# Side-chain changes in a minibinder against a DUF1064 domain-containing protein

The target is a DUF1064 domain-containing protein.

Target sequence: MRSKFRNKKVELDGHKFDSQAEAKHYWFTLKPQVEAGEITQLELQPRIRCEINGYKICDYLADFRYIDKNTDGRNGAKGCTVIEDVKGYKTDVYRLKKKLVEALYLGSKIVEISPTQYRLMTLPEK

Starting binder sequence: MKHVKGLSKEEVKEVEKNIKIMGKELKKLDPELYEKYKEKFKEAEGSAIKLGVVALDLLAEKGRRHGLEANEKFWRAFNELMKILLAELSRKAQ

Predicted complex (target, then binder):
Amino acid sequence: MRSKFRNKKVELDGHKFDSQAEAKHYWFTLKPQVEAGEITQLELQPRIRCEINGYKICDYLADFRYIDKNTDGRNGAKGCTVIEDVKGYKTDVYRLKKKLVEALYLGSKIVEISPTQYRLMTLPEK
Amino acid sequence: MKHVKGLSKEEVKEVEKNIKIMGKELKKLDPELYEKYKEKFKEAEGSAIKLGVVALDLLAEKGRRHGLEANEKFWRAFNELMKILLAELSRKAQ
Repeated sequence: MRSKFRNKKVELDGHKFDSQAEAKHYWFTLKPQVEAGEITQLELQPRIRCEINGYKICDYLADFRYIDKNTDGRNGAKGCTVIEDVKGYKTDVYRLKKKLVEALYLGSKIVEISPTQYRLMTLPEK
Repeated sequence: MKHVKGLSKEEVKEVEKNIKIMGKELKKLDPELYEKYKEKFKEAEGSAIKLGVVALDLLAEKGRRHGLEANEKFWRAFNELMKILLAELSRKAQ
């Protein structure tokens, strides 16, 4: 009961997160990587427009997007755009949208983050 | 195509219409690819997710062979098809 109530109030660094797992991923993994200079241009809850020749199909709503400076992009580009989603369950609409993003933005990589890896970690009280 | 689970009769008509438009334009460009995907769409009948996967596989292969530019009729039909399929899958996920 106590941890459930603490999970519902997830605001860190002025950002409101949709879940405790998402907030934990930011706090314990991404934020330290930004501070170490390993990733840049961290965006929270980015909206990625899926369109072809000006015809919008949908938006893909991700949890995070950043540039990983230590991973080569496709076609020899330095740094790889990484799109991350913290997912416990994958619907058919998610599967199709992910496939669409990967087909449209070939220089990008979508990484799925399991929320269970953070289950026992505790966010700071603030 | 008579039925797709979760689609109205009107939505099924639009799915069929847009697949036919895509096929007509594809046959002009690449008859081999047209024949391949004609069969794949037929095998995917009845299922919005299967139709969507086939459409996206076609997008990727056509893009590799011929690029993603040109042919407004093809891309308009592809867009309308994907909107219908994604709308159904979104409803199913609720």

Every structure and effect on binding described here comes from computation, not experiment.

## 1. What does Leu56Asp do to the starting binder?

Predicted affinity is far lower, so the starting design remains the template, the best so far. Leu56, in binder helix 3, rests against the target's Leu96, Lys99 and Leu100, whereas the mutant cannot be placed reliably. Burying a carboxylate in this largely nonpolar patch is probably costly.

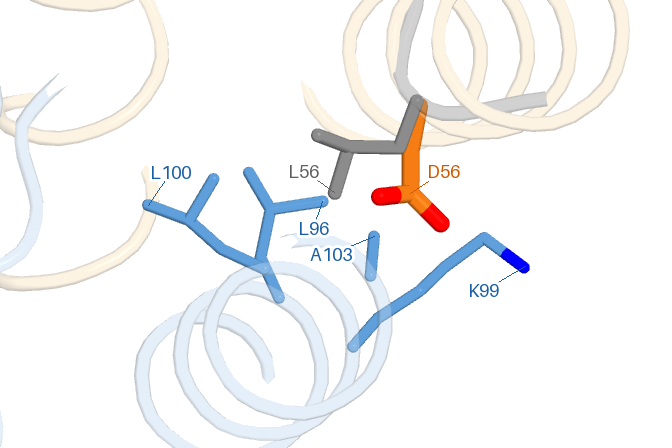
Leu56Asp laid onto the template's pose, with the old side chain gray, the new one orange, and target Leu96, Lys99, Leu100 and Ala103 blue. These views use one predicted model apiece and draw its polar contacts as dashes; a bond that most other predictions lack is treated as absent in the text.

## 2. How does Gly52Thr fare?

It ranks far lower. Gly52, in helix 3, only grazes target Leu96, and with threonine the model finds no convincing complex. Having no side chain may be what lets the helix approach the target closely here.

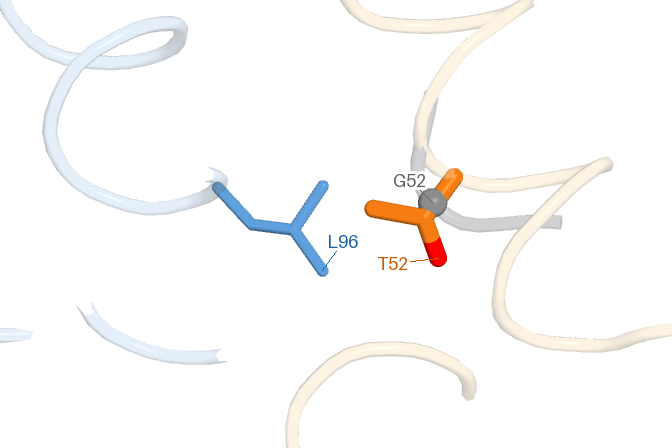
Gly52Thr beside target Leu96.

## 3. What follows from Ser90Leu?

The mutant is much less likely to bind, by the model. Ser90, in helix 4, makes marginal contact with target Val93, and leucine leaves the binding arrangement uncertain. The larger side chain may simply lack room.

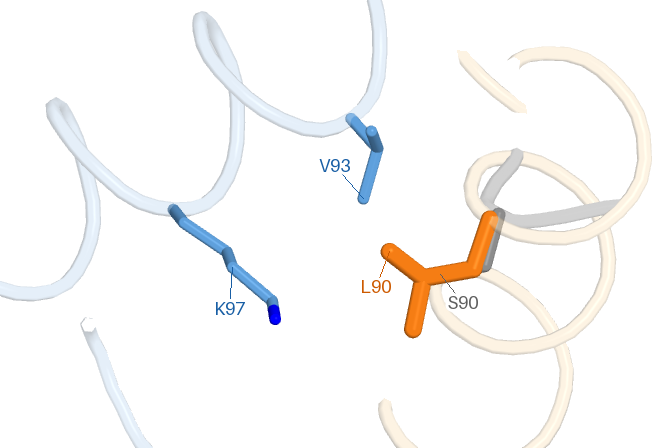
Ser90Leu laid onto the template's pose, near target Val93 and Lys97.

## 4. What is the effect of Trp75Glu?

This change is predicted to be severely damaging. Trp75, in helix 4, lies against target Ile52, while the mutant has no dependable pose. A negative charge beside that hydrophobic residue may be the problem, though this mutant alone cannot separate gaining a charge from losing the ring.

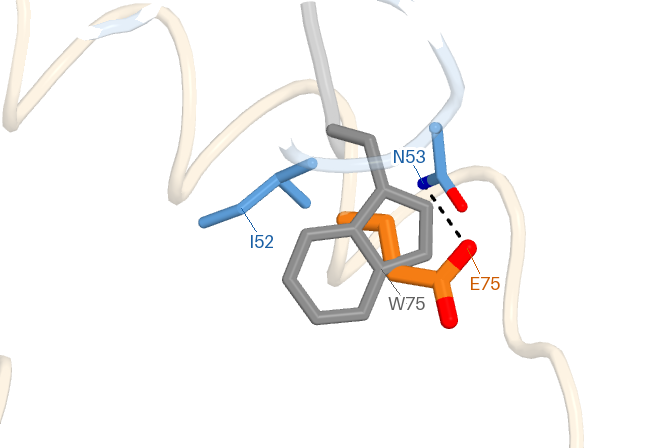
Trp75Glu with target Ile52 and Asn53.

## 5. Where does Leu89Val rank?

It ranks lower than the template. From helix 4, either side chain touches the target's Asp92, Val93 and Leu96. However, binder Met82 loses contact with target Leu96, and binder Lys92 loses its salt bridge to target Asp92. The shorter, beta-branched valine may alter how the helix sits.

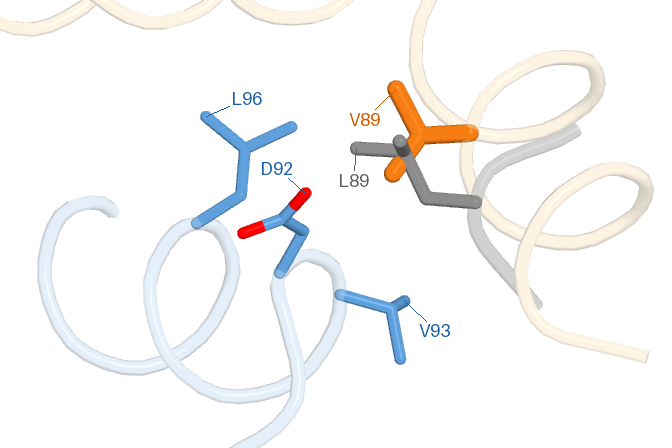
Leu89Val facing target Asp92, Val93 and Leu96.

## 6. What happens with Asn79Phe?

Predicted affinity is lower. Asn79, in helix 4, hydrogen-bonds to the target backbone at Tyr55 and Lys56 and leans on target Tyr55 and Ile57. The mutant's placement is unreliable, but a plausible reading is that the ring is too bulky so near the target strand.

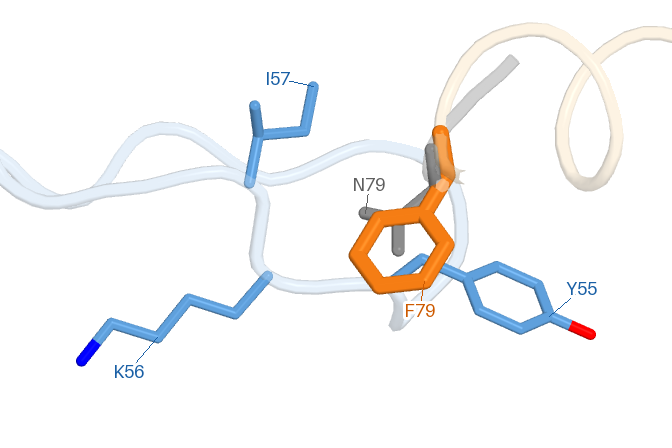
Asn79Phe alongside target Tyr55, Lys56 and Ile57.

## 7. How does the model judge Glu69Phe?

The change is predicted to be damaging. Glu69, in a binder loop, only brushes target Asn53. Phe69 makes a backbone hydrogen bond to that residue, and binder Asn79 gains one to the backbone of target Ile52, but the salt bridge from binder Lys92 to target Asp92 disappears. That distant loss may outweigh the gains, though its cause is unclear.

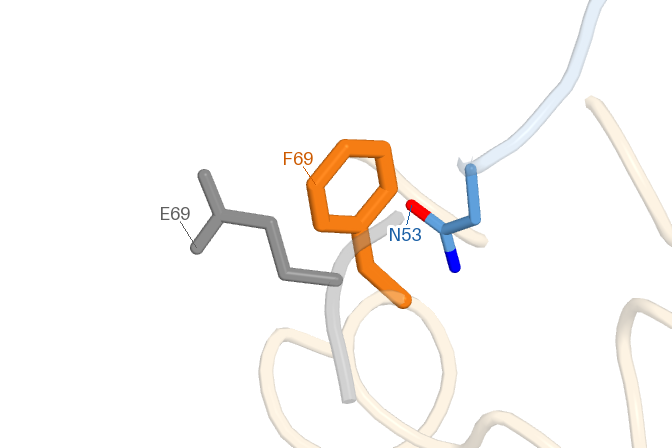
Glu69Phe next to target Asn53.

## 8. What does Arg76Ala do?

It is predicted to be tolerated, ranking about level, and the template is unchanged. Arg76, in helix 4, lies against target Tyr55, while alanine keeps no consistent target contact. That packing appears dispensable in this design.

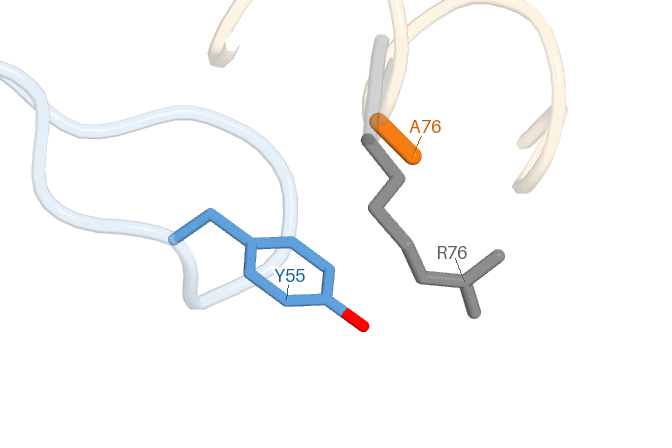
Arg76Ala near target Tyr55.

## 9. How does Ile49Phe compare with the template?

It ranks higher and becomes the new template. Ile49, in helix 3, contacts the target's Asp92 and Leu96; phenylalanine keeps Asp92 and trades Leu96 for Arg95. A flat aromatic ring can pack well along an arginine side chain, which may explain the gain.

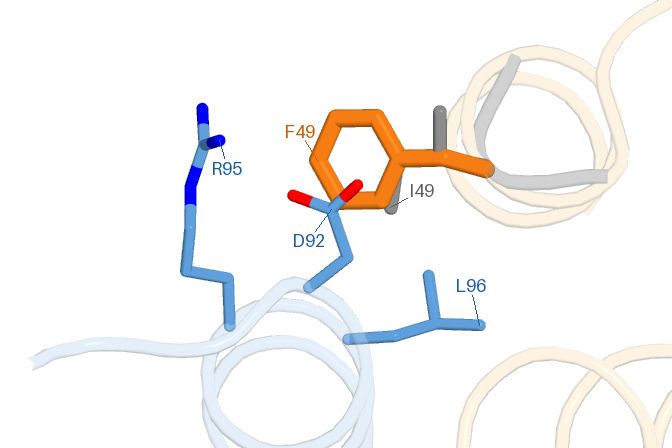
Ile49Phe with target Asp92, Arg95 and Leu96.

## 10. What comes of Leu59Val?

By the model, this mutant is less likely to bind than the Phe49 template. Leu59 reaches from helix 3 to target Ile52, but valine makes no lasting target contact. Binder Lys83 gains a contact with target Ile57, apparently too little to offset the shorter reach.

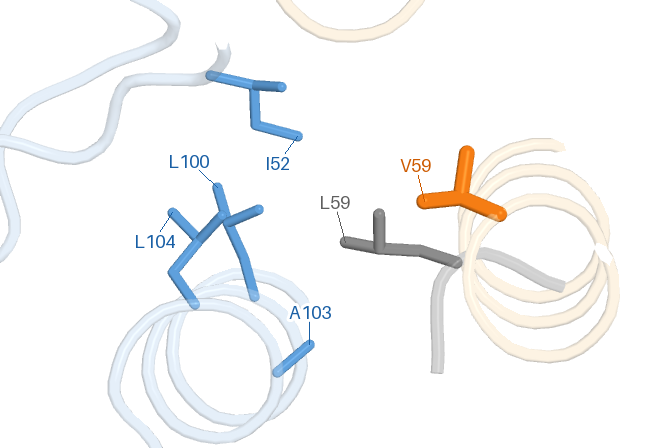
Leu59Val among target Ile52, Leu100, Ala103 and Leu104.

## 11. Where does Asp57Tyr stand?

Its predicted affinity is lower. Asp57, in helix 3, forms a salt bridge with target Lys99, a residue that tyrosine hardly reaches. Binder Asn79 also loses its hydrogen bond to the backbone of target Tyr55. A neutral ring seems a poor substitute for the charge pair.

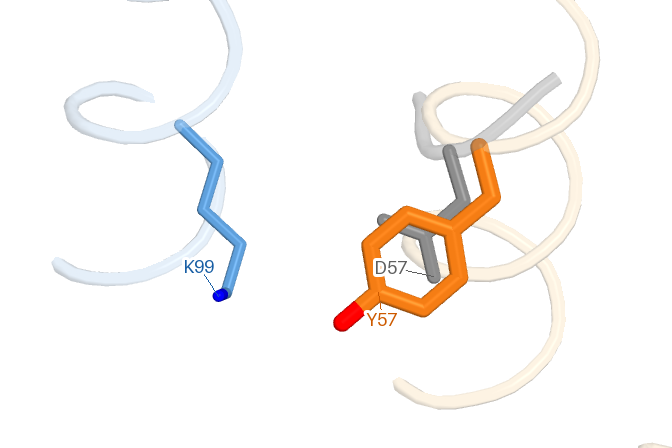
Asp57Tyr opposite target Lys99.

## 12. What is the effect of Asn79Val?

The change is predicted to be advantageous, and it joins Phe49 in the template. Valine gives up asparagine's hydrogen bonds to the target backbone at Tyr55 and Lys56 and settles against target Ile52 and Ile57. A compact nonpolar group probably fits these isoleucines better than the bulky phenylalanine does.

Elsewhere, binder Ala60, Leu68 and Glu69 gain contacts with target Ala103, Leu104 and Asn53, respectively, while binder Glu72 loses its hydrogen bond to target Tyr55. Some of the benefit may come from this wider adjustment.

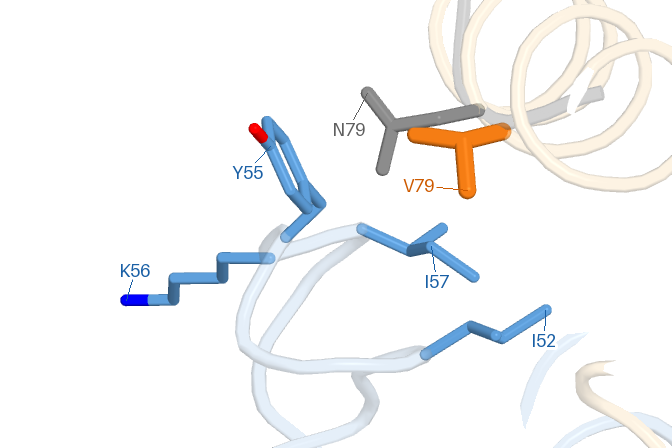
Asn79Val with target Ile52, Tyr55, Lys56 and Ile57.

## 13. How does Ala60Phe fare?

It ranks about the same as the new template and is not carried forward. Ala60, in helix 3, touches target Ala103, and phenylalanine also extends to Leu106 in a target loop. There seems to be room for the ring, but little reward for it.

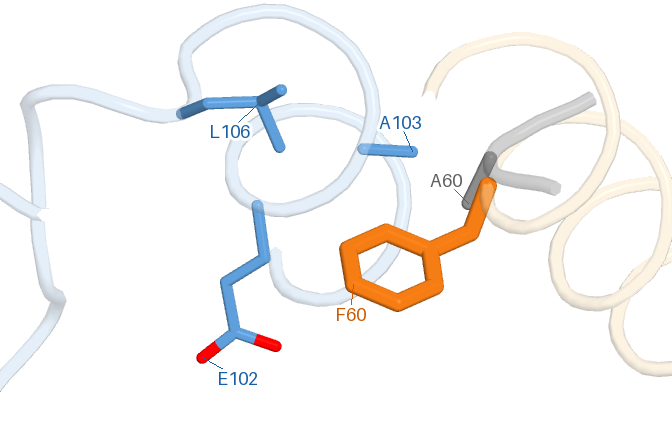
Ala60Phe near target Glu102, Ala103 and Leu106.

## 14. What happens with Trp75Ser?

Predicted affinity is essentially unchanged, and the template keeps tryptophan. Trp75 here covers target Ile52, Asn53 and Tyr55; serine retains the first two and hydrogen-bonds to Asn53. Binder Glu69 and Glu72 gain hydrogen bonds to target Asn53 and Tyr55, respectively. In exchange, binder Arg76 loses its hydrogen bond to that tyrosine, and binder Ala60 and Phe78 part from target Ala103 and Leu100.

These shifts may cancel out. Although the templates differ, the result suggests that Trp75Glu suffers more from its charge than from the missing ring.

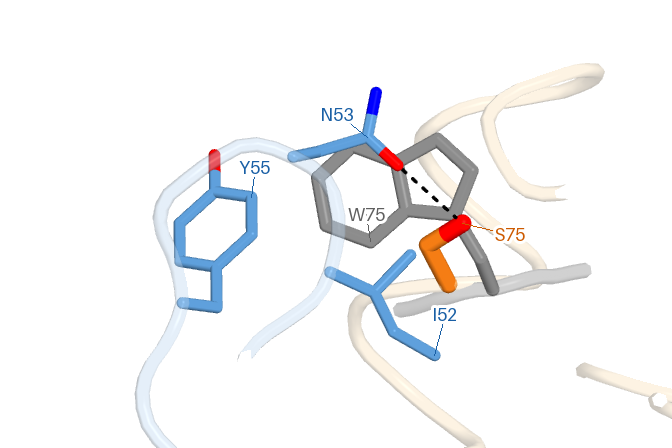
Trp75Ser beside target Ile52, Asn53 and Tyr55.

## 15. How does the model judge Leu56Phe?

The mutant ranks lower. Phenylalanine keeps leucine's contacts with target Lys99 and Leu100 but swaps target Leu96 for Ala103, which binder Ala60 no longer touches. Together with Leu56Asp, this suggests that the site selects for shape as well as nonpolar character.

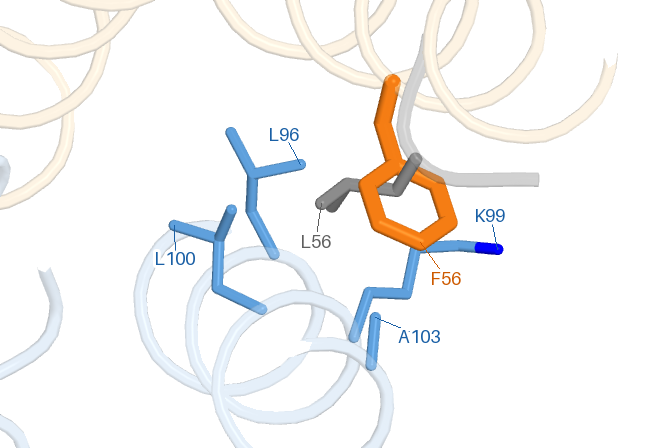
Leu56Phe facing target Leu96, Lys99, Leu100 and Ala103.

## 16. What follows from Ala60Val?

The change is predicted to be tolerated, with no clear gain, so alanine stays. Both side chains meet target Ala103. As with phenylalanine, extra nonpolar bulk seems to matter little at this position.

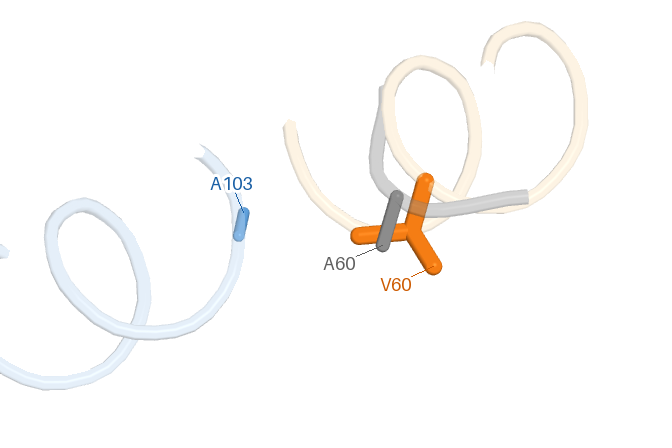
Ala60Val next to target Ala103.

## 17. What does Arg76Glu do?

It makes binding less likely, by the model. In this template Arg76 both touches and hydrogen-bonds to target Tyr55, and glutamate keeps only the packing. Binder Glu72 gains a hydrogen bond to that tyrosine and binder Val79 moves against it, but binder Ala60, Leu68 and Glu69 lose their contacts with target Ala103, Leu104 and Asn53. Since alanine is tolerated in an earlier template, the added negative charge is a likelier cause than the absence of arginine.

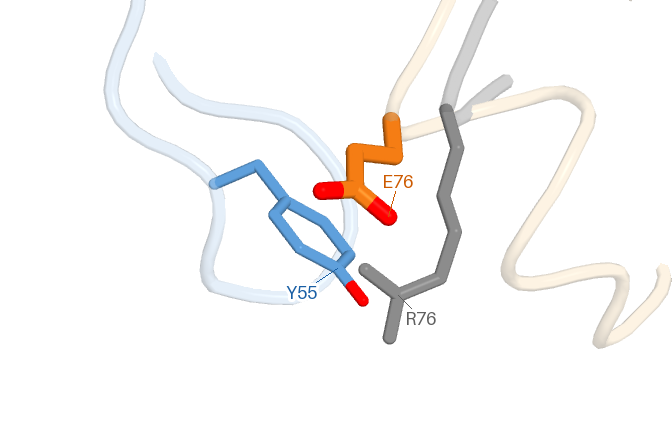
Arg76Glu near target Tyr55.

## 18. Where does Met82Ile rank?

It ranks about level with the template, which keeps methionine. Met82, in helix 4, contacts Leu96 on the target helix, whereas isoleucine contacts Ile57 on the target strand. One hydrophobic contact apparently stands in for the other.

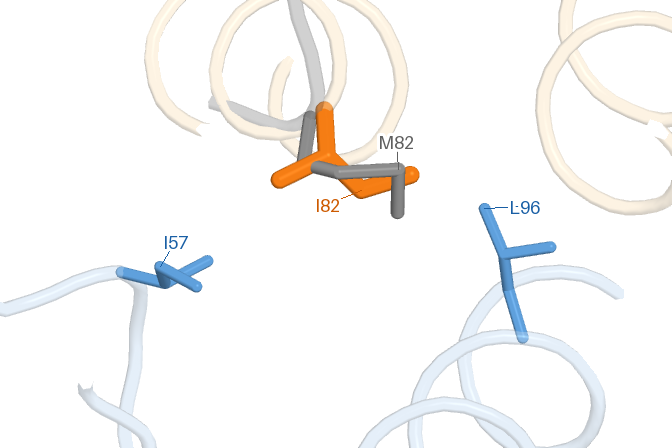
Met82Ile with target Ile57 and Leu96.

## The resulting design and what the target favors

The best design carries Ile49Phe and Asn79Val. It ranks far higher than the start, and its interface is predicted with confidence.

Final binder sequence: MKHVKGLSKEEVKEVEKNIKIMGKELKKLDPELYEKYKEKFKEAEGSAFKLGVVALDLLAEKGRRHGLEANEKFWRAFVELMKILLAELSRKAQ

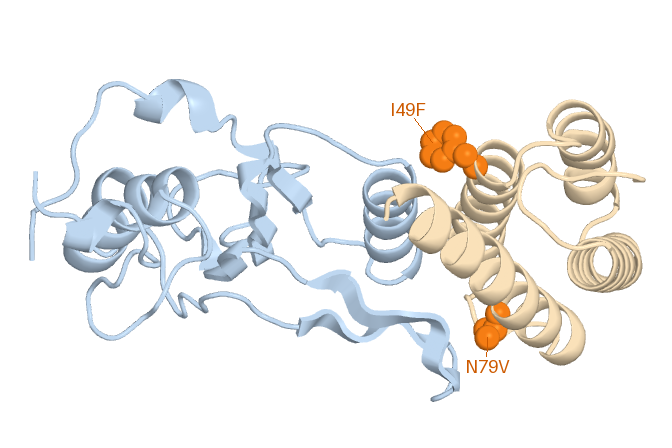
The whole final complex, with the target pale blue, the binder pale orange and the side chains changed by Ile49Phe and Asn79Val as orange spheres.

The predictions favor closely fitted nonpolar side chains over the target's helix around Leu96 and Leu100 and its strand residues Ile52 and Ile57. On the binder, that means leucine at 56, 59 and 89 and a compact valine at 79, supported by Phe78 and Leu86, which are not varied here. Charged target residues are best met by an aromatic ring at binder position 49, against target Arg95, and by aspartate at binder position 57, paired with target Lys99.

Binder positions 60 and 82 accept the other nonpolar residues tried, 75 accepts serine, and 76 accepts alanine in the starting design. The model disfavors acidic residues at 56, 75 and 76, phenylalanine at 56, 69 and 79, and shortening Leu59 or Leu89 to valine. It also favors keeping Gly52 and Ser90 small, even though they scarcely contact the target.